The target was a Roadblock/LAMTOR2 domain-containing protein from Desulfuromonadales.

Target sequence: MSAAKRFAQRITQVNGVASFVLTRSDGLVVVHNLADPDDLATTVTLAGANALAIRKTIGFSQFKYLFLPHRHGEHLLIFSLDKYFLGVQVRDDCDSAALIEEISGYLQSLLSQGRPD

Starting nanobody, numbered sequentially along the chain: QVQLQESGGGTVQPGGSLKLSCSAAPERSLRITLMGWFRQAPGQEREFVAGIILSGGKTYYADSVKGRFTISRDNAMNAVYLQMNSVKAEDTAVYYCAADHFITSYDSPEGYDYWGQGTQVTVSS

Folding the sequences together gives this model.
Amino acid sequence: MSAAKRFAQRITQVNGVASFVLTRSDGLVVVHNLADPDDLATTVTLAGANALAIRKTIGFSQFKYLFLPHRHGEHLLIFSLDKYFLGVQVRDDCDSAALIEEISGYLQSLLSQGRPD
Amino acid sequence: QVQLQESGGGTVQPGGSLKLSCSAAPERSLRITLMGWFRQAPGQEREFVAGIILSGGKTYYADSVKGRFTISRDNAMNAVYLQMNSVKAEDTAVYYCAADHFITSYDSPEGYDYWGQGTQVTVSS
């Protein structure tokens, strides 16, 4: 199993994850479990890139995540991971705070290990 | 563990038709998202033939088989089919079914973690 697929397996084990996409900062889709990743990958890449640009302009630290609630469906979380963005579609019947904490902890562990991707 | 079973291989004349089938045995808690067909002739590398994303039904084809082959699925059973029409001598190969839980590359063997044993297709007069 490739590193990208081990990452995918770990993300999908988190309670509340319905689907995900991992993109490079240039928009290339690395791994996903969607029927069609293109629209989500574009949204994730654009939103992530804009958040990085805003924090640089106003002098804020690296963003951790963006939470985009959906009125009638799955919410969208966007995380930064080095040169990548992770988009996660989250069921609205789960504890989003616990999910964010679990994913954030996992991503931090990868950065500490210097894991190649 | 995903176990794949191919069937339907055999001998067919040029211009004829053949239908391959592949079924996946029950897997862990993760669903199969991607299934595909690859083929390998003696002395050649395994090459992509066709792929399908099971959740949405989106299909992909190698240029060499577009318009002649059709991949399809059975939504209820993690099964896919390859309808081979207008077959040519160049289509002679062992055909492998492949599957994965995640999508990285649909047209590369590295994109698939699970493989069948293969079924021989021979196009001969």

All structures and binding outcomes here were computed predictions, and none was measured in an experiment.

The first mutant combined L30S in CDR1 with I53G in CDR2. In the starting design, which served as the template, L30 rested against target Q9 and I53 against target A35. After these changes, the binder was predicted to hold on to the target far more loosely. It had no reliable bound position. Shrinking both hydrophobic side chains probably removed useful packing, though their shares could not be separated.

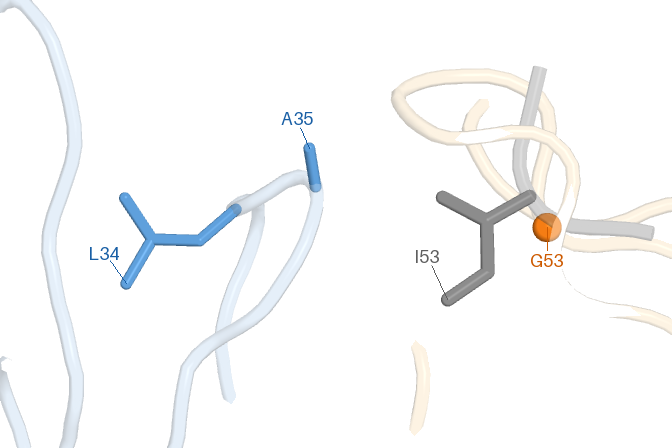
I53G beside target L34 and A35, with the old side chain in gray, the new one in orange and target residues in blue. Each close-up shows one of several predicted models, with close polar atoms joined by dashes; only those that persist from model to model count as bonds in the text.

The next mutant carried L30D, I53R and D100G. Besides the same two hydrophobic residues, this replaced a CDR3 aspartate that lay against target K5 and formed a salt bridge with it. In simulations of the complex, the mutant was predicted to bind far less favorably than the template. Its placement was uncertain. Putting charges at packing positions and removing a partner for the lysine were both plausible causes.

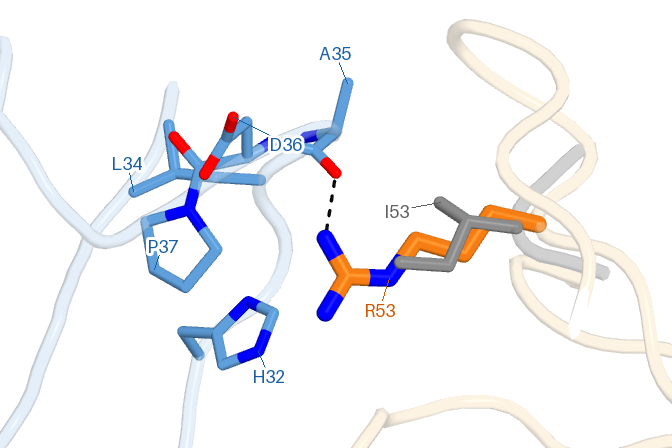
I53R near target H32, L34, A35, D36 and P37.

F102Q and G111S both fell in CDR3. F102 nestled among target helix residues K5, A8 and Q9 and strand residue F20, while G111 made a backbone hydrogen bond to K5. Once these changes were introduced, the nanobody became a much weaker binder in the prediction. No dependable complex emerged. Glutamine seemed a poor substitute for a ring in this largely nonpolar site, and serine may also have restricted the loop's backbone.

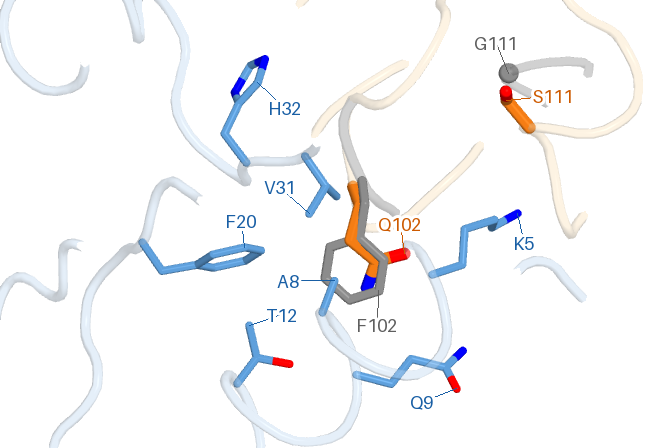
F102Q and G111S with target K5, A8, Q9, F20 and their neighbors.

T104I was paired with D113T. T104 touched V31 on a target strand, and D113 packed against target K5 and formed a salt bridge with it. The mutant's predicted interaction was weaker than the template's. I104 touched both V31 and K5, and T113 offered K5 a hydrogen bond in place of the salt bridge. Binder D100 and F102 stopped packing on K5, and G111 lost its hydrogen bond. Extra bulk or the missing charge may have unsettled the arrangement around the lysine.

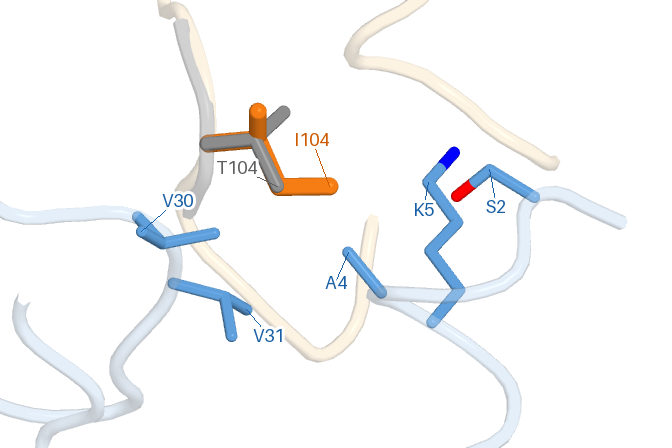
T104I near target S2, A4, K5, V30 and V31.

T33S in CDR1 came with K58R in CDR2. T33 lay against N33 in a target loop, while K58 had no lasting contact. After these changes, the modelled binder held the target more tightly than the template did. S33 only grazed target N33, and R58 made no consistent contact, so the contacts did not explain the gain. This mutant became the template.

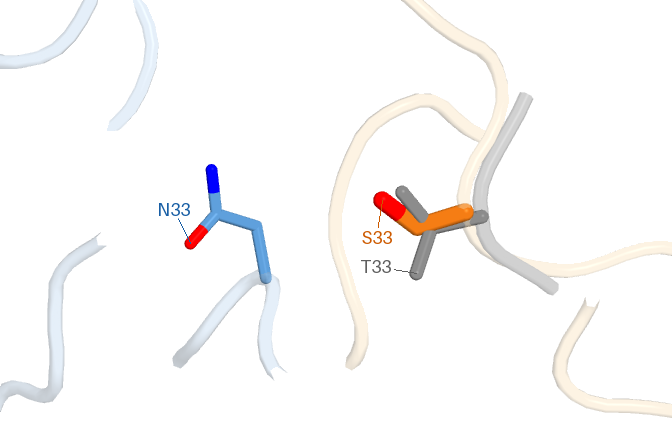
T33S beside target N33.

L30Y and R31G altered adjacent CDR1 residues. In this template L30 just brushed target T12, and R31 hydrogen-bonded to the backbone of target N33. In simulations, the mutant was predicted to bind less favorably than the template. Neither Y30 nor G31 stayed in touch with the target. Giving up those contacts with nothing in return may have been the cost, and neither change was kept.

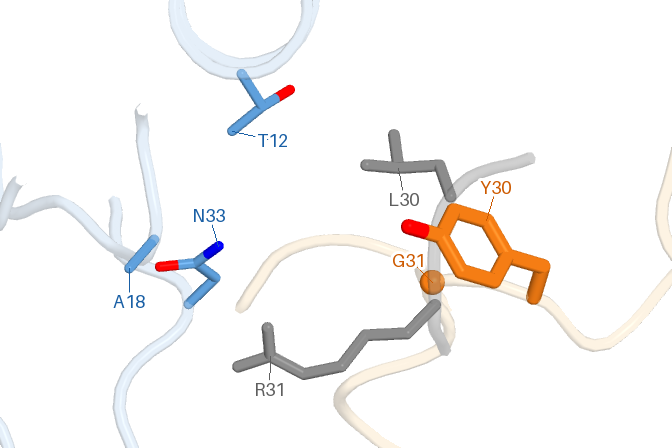
L30Y and R31G near target T12, A18 and N33.

S55Y and T104Y added aromatic rings to CDR2 and CDR3. S55 lightly touched target L34 and A35, and T104 now packed against target K5 and V31. With both tyrosines, the nanobody became a much weaker predicted binder. Y55 lay on A35, and Y104 spread over target S2, A4, K5 and V31. As with T104I, binder D100 and F102 lost their packing on K5 and G111 lost its hydrogen bond. The repetition suggested that bulk at 104 crowded the lysine site, although neither change there was tested alone.

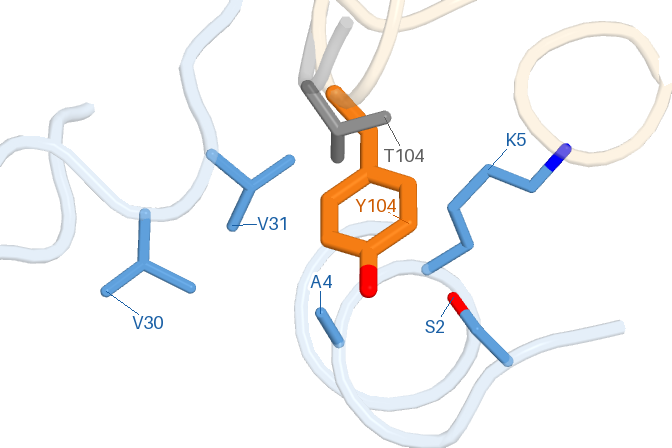
T104Y near target S2, A4, K5, V30 and V31.

Another mutant combined S33M with I103V. Binder S33 grazed target N33, while I103 packed on target strand residue H32 and shared a backbone-to-backbone hydrogen bond with it. The mutant's computed interaction roughly matched the template's. M33 packed on target N33 and L34, and V103 preserved both interactions with H32. Binder R58 gained a salt bridge to target D38, but R31 lost its hydrogen bond. Gains and losses may have cancelled, and the template stayed.

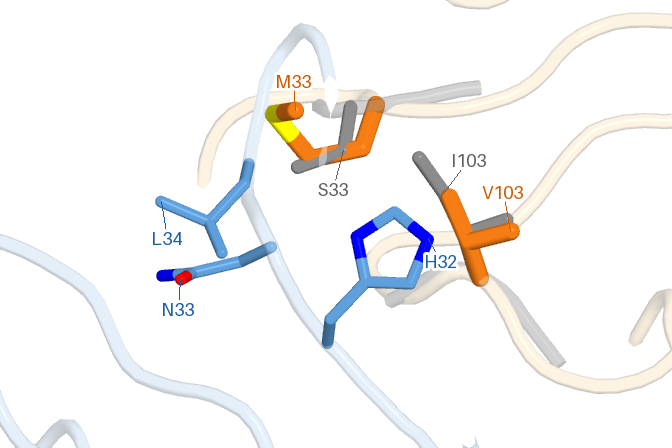
I103V and S33M beside target H32, N33 and L34.

R58K restored the original CDR2 lysine, alongside Y106R in CDR3. Neither old residue was in regular contact with the target. After these changes, the binder was expected to hold on about as tightly as the template. The new residues also made no lasting contact, which was consistent with the unchanged outcome. The template kept R58 and Y106.

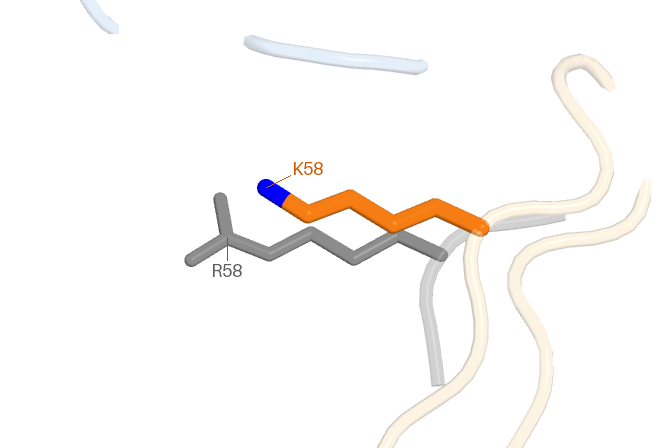
R58K, with no target residue close enough to be drawn.

S55R, I103S and D113G were made together. S55 skimmed target L34 and A35, I103 packed and hydrogen-bonded with target H32, and D113 formed a salt bridge with target K5. In simulations of the complex, this mutant's computed binding was far less favorable than the template's. It lacked a trustworthy binding position. Stripping hydrophobic packing from H32 while taking an acidic partner from K5 offered a likely explanation, but the effect of each change remained unknown.

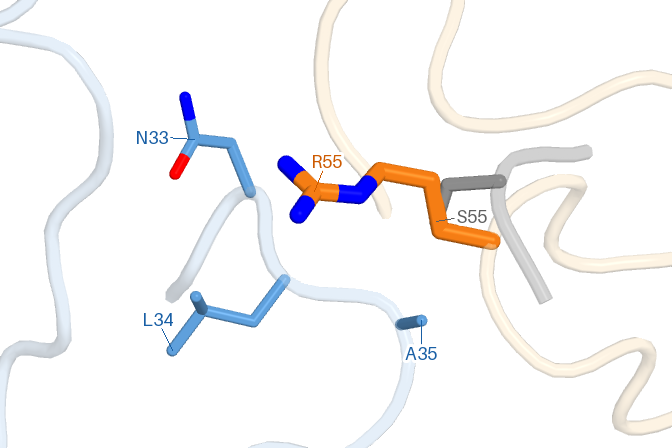
S55R near target N33, L34 and A35.

R31P was combined with S33M in CDR1. Binder R31 hydrogen-bonded to the backbone of target N33, which binder S33 touched only faintly. Once these changes were introduced, the nanobody became a weaker binder in the model. P31 had no persistent contact, and M33 again packed on target N33 and L34. That packing apparently did not compensate for leaving the N33 backbone without its arginine partner.

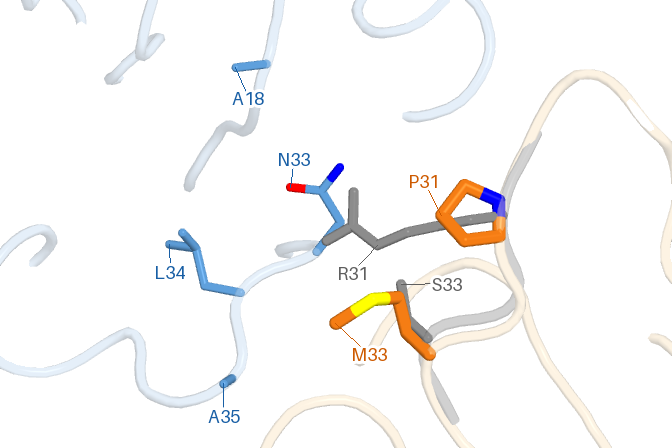
S33M and R31P near target A18, N33, L34 and A35.

R31G returned, this time with I103Y. The old residues hydrogen-bonded to the backbones of target N33 and H32, respectively, and I103 also packed on H32. The mutant's predicted interaction was far weaker than the template's. The binder could not be placed with confidence. Tyrosine may have been too large to let the backbones meet at H32, compounding the loss of the arginine.

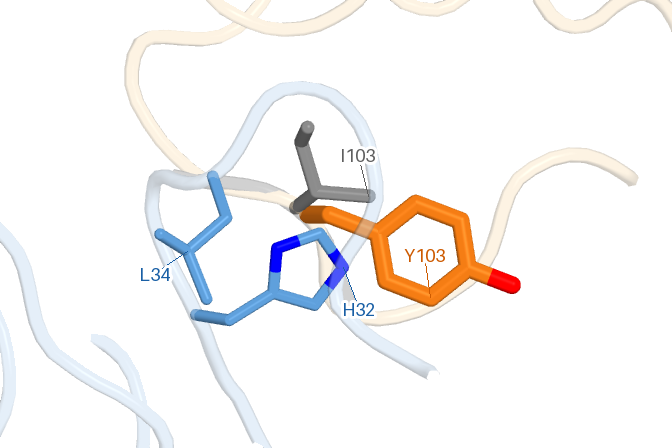
I103Y beside target H32 and L34.

I103V was then paired with P109E, also in CDR3. I103 held target H32 through packing and its backbone hydrogen bond, whereas P109 made no sustained contact. After these changes, the binder was predicted to grip the target more tightly than the template did. V103 kept both interactions, and E109 had no steady partner. Binder S55 now packed on target A35, and R58 formed a salt bridge with target D38. That bridge had appeared in the other I103V mutant too, hinting that valine let CDR2 settle closer, though a role for P109E remained possible. This mutant became the template.

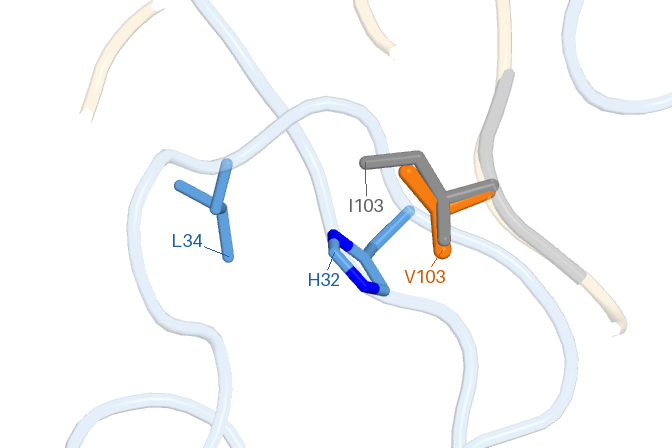
I103V beside target H32 and L34.

R31P, S55R and Y106P changed a residue in each CDR. R31 hydrogen-bonded to the backbone of target N33, S55 packed on target A35 and hydrogen-bonded to its backbone, and Y106 had no regular contact. In simulations, the mutant was predicted to bind more favorably than the template. Neither proline kept contact with the target, but R55 packed on A35 and took over the hydrogen bond to the N33 backbone. This handover may explain why losing R31 was tolerated here, and the prolines may have stiffened their loops. R31P and S55R had each appeared in weaker predicted binders, so the accompanying changes evidently mattered. All three were carried into the new template.

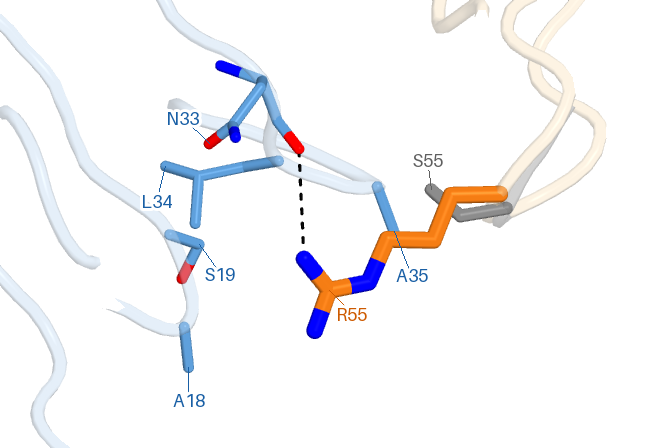
S55R near target A18, S19, N33, L34 and A35.

R55D was tried with F102L. R55 touched target A35 and hydrogen-bonded to the backbone of target N33, while F102 packed among target K5, A8, Q9, F20 and V31. With these changes, the nanobody became a much weaker predicted binder. No convincing bound arrangement was found. Aspartate could not donate arginine's hydrogen bond and brought negative charge toward an acidic stretch of the target. Leucine, although hydrophobic, may also have filled the ring's site poorly.

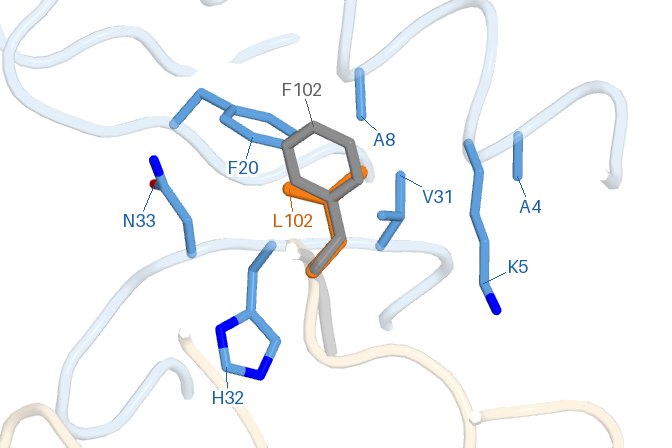
F102L laid onto the template's pose, among target K5, A8, F20, V31 and their neighbors.

S29P in CDR1 was combined with S105R in CDR3. Neither serine had a stable contact with the target. The mutant's modelled interaction was about as strong as the template's. P29 and R105 likewise formed no steady contacts, suggesting that these positions had little bearing on the interface. Neither change was kept.

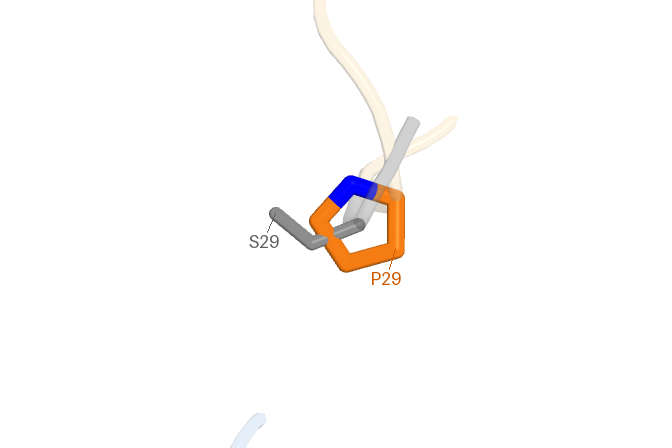
S29P, with no target residue near enough to be shown.

The best design was therefore the template carrying R31P, T33S, S55R, K58R, I103V, Y106P and P109E. It was predicted to bind far better than the starting nanobody, and its interface was modelled with confidence.

Final sequence: QVQLQESGGGTVQPGGSLKLSCSAAPERSLPISLMGWFRQAPGQEREFVAGIILRGGRTYYADSVKGRFTISRDNAMNAVYLQMNSVKAEDTAVYYCAADHFVTSPDSEEGYDYWGQGTQVTVSS

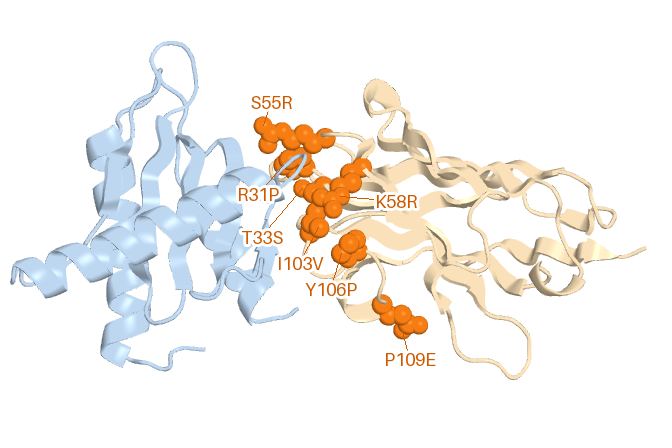
The whole final complex, with the target in pale blue, the binder in pale orange and side chains that differ from the start as orange spheres.

The predictions favored a binder whose CDR3 surrounded target K5, with acidic D100 and D113 forming salt bridges and the backbones of E110 and G111 supplying hydrogen bonds. They favored phenylalanine at binder position 102, against target K5, A8, Q9, F20 and V31. A compact, branched hydrophobic residue suited 103, where valine packed on target H32 and the backbones paired, and a small threonine suited 104. In CDR2, they favored hydrophobic I53 against target A35, R55 reaching the backbone of target N33, and R58, which in the final design formed salt bridges with target D36 and D38.

Because the changes came in groups, these preferences remained inferences. The predictions argued against removing the acidic partners of target K5, replacing binder F102, adding bulk at 104, putting serine or tyrosine at 103, putting glycine or arginine at 53, or placing an acid at 55. They also tended to disfavor giving up the hydrogen bond to the target N33 backbone without a replacement. More packing from one side chain did not ensure better predicted binding, particularly when the contacts around target K5 were disturbed.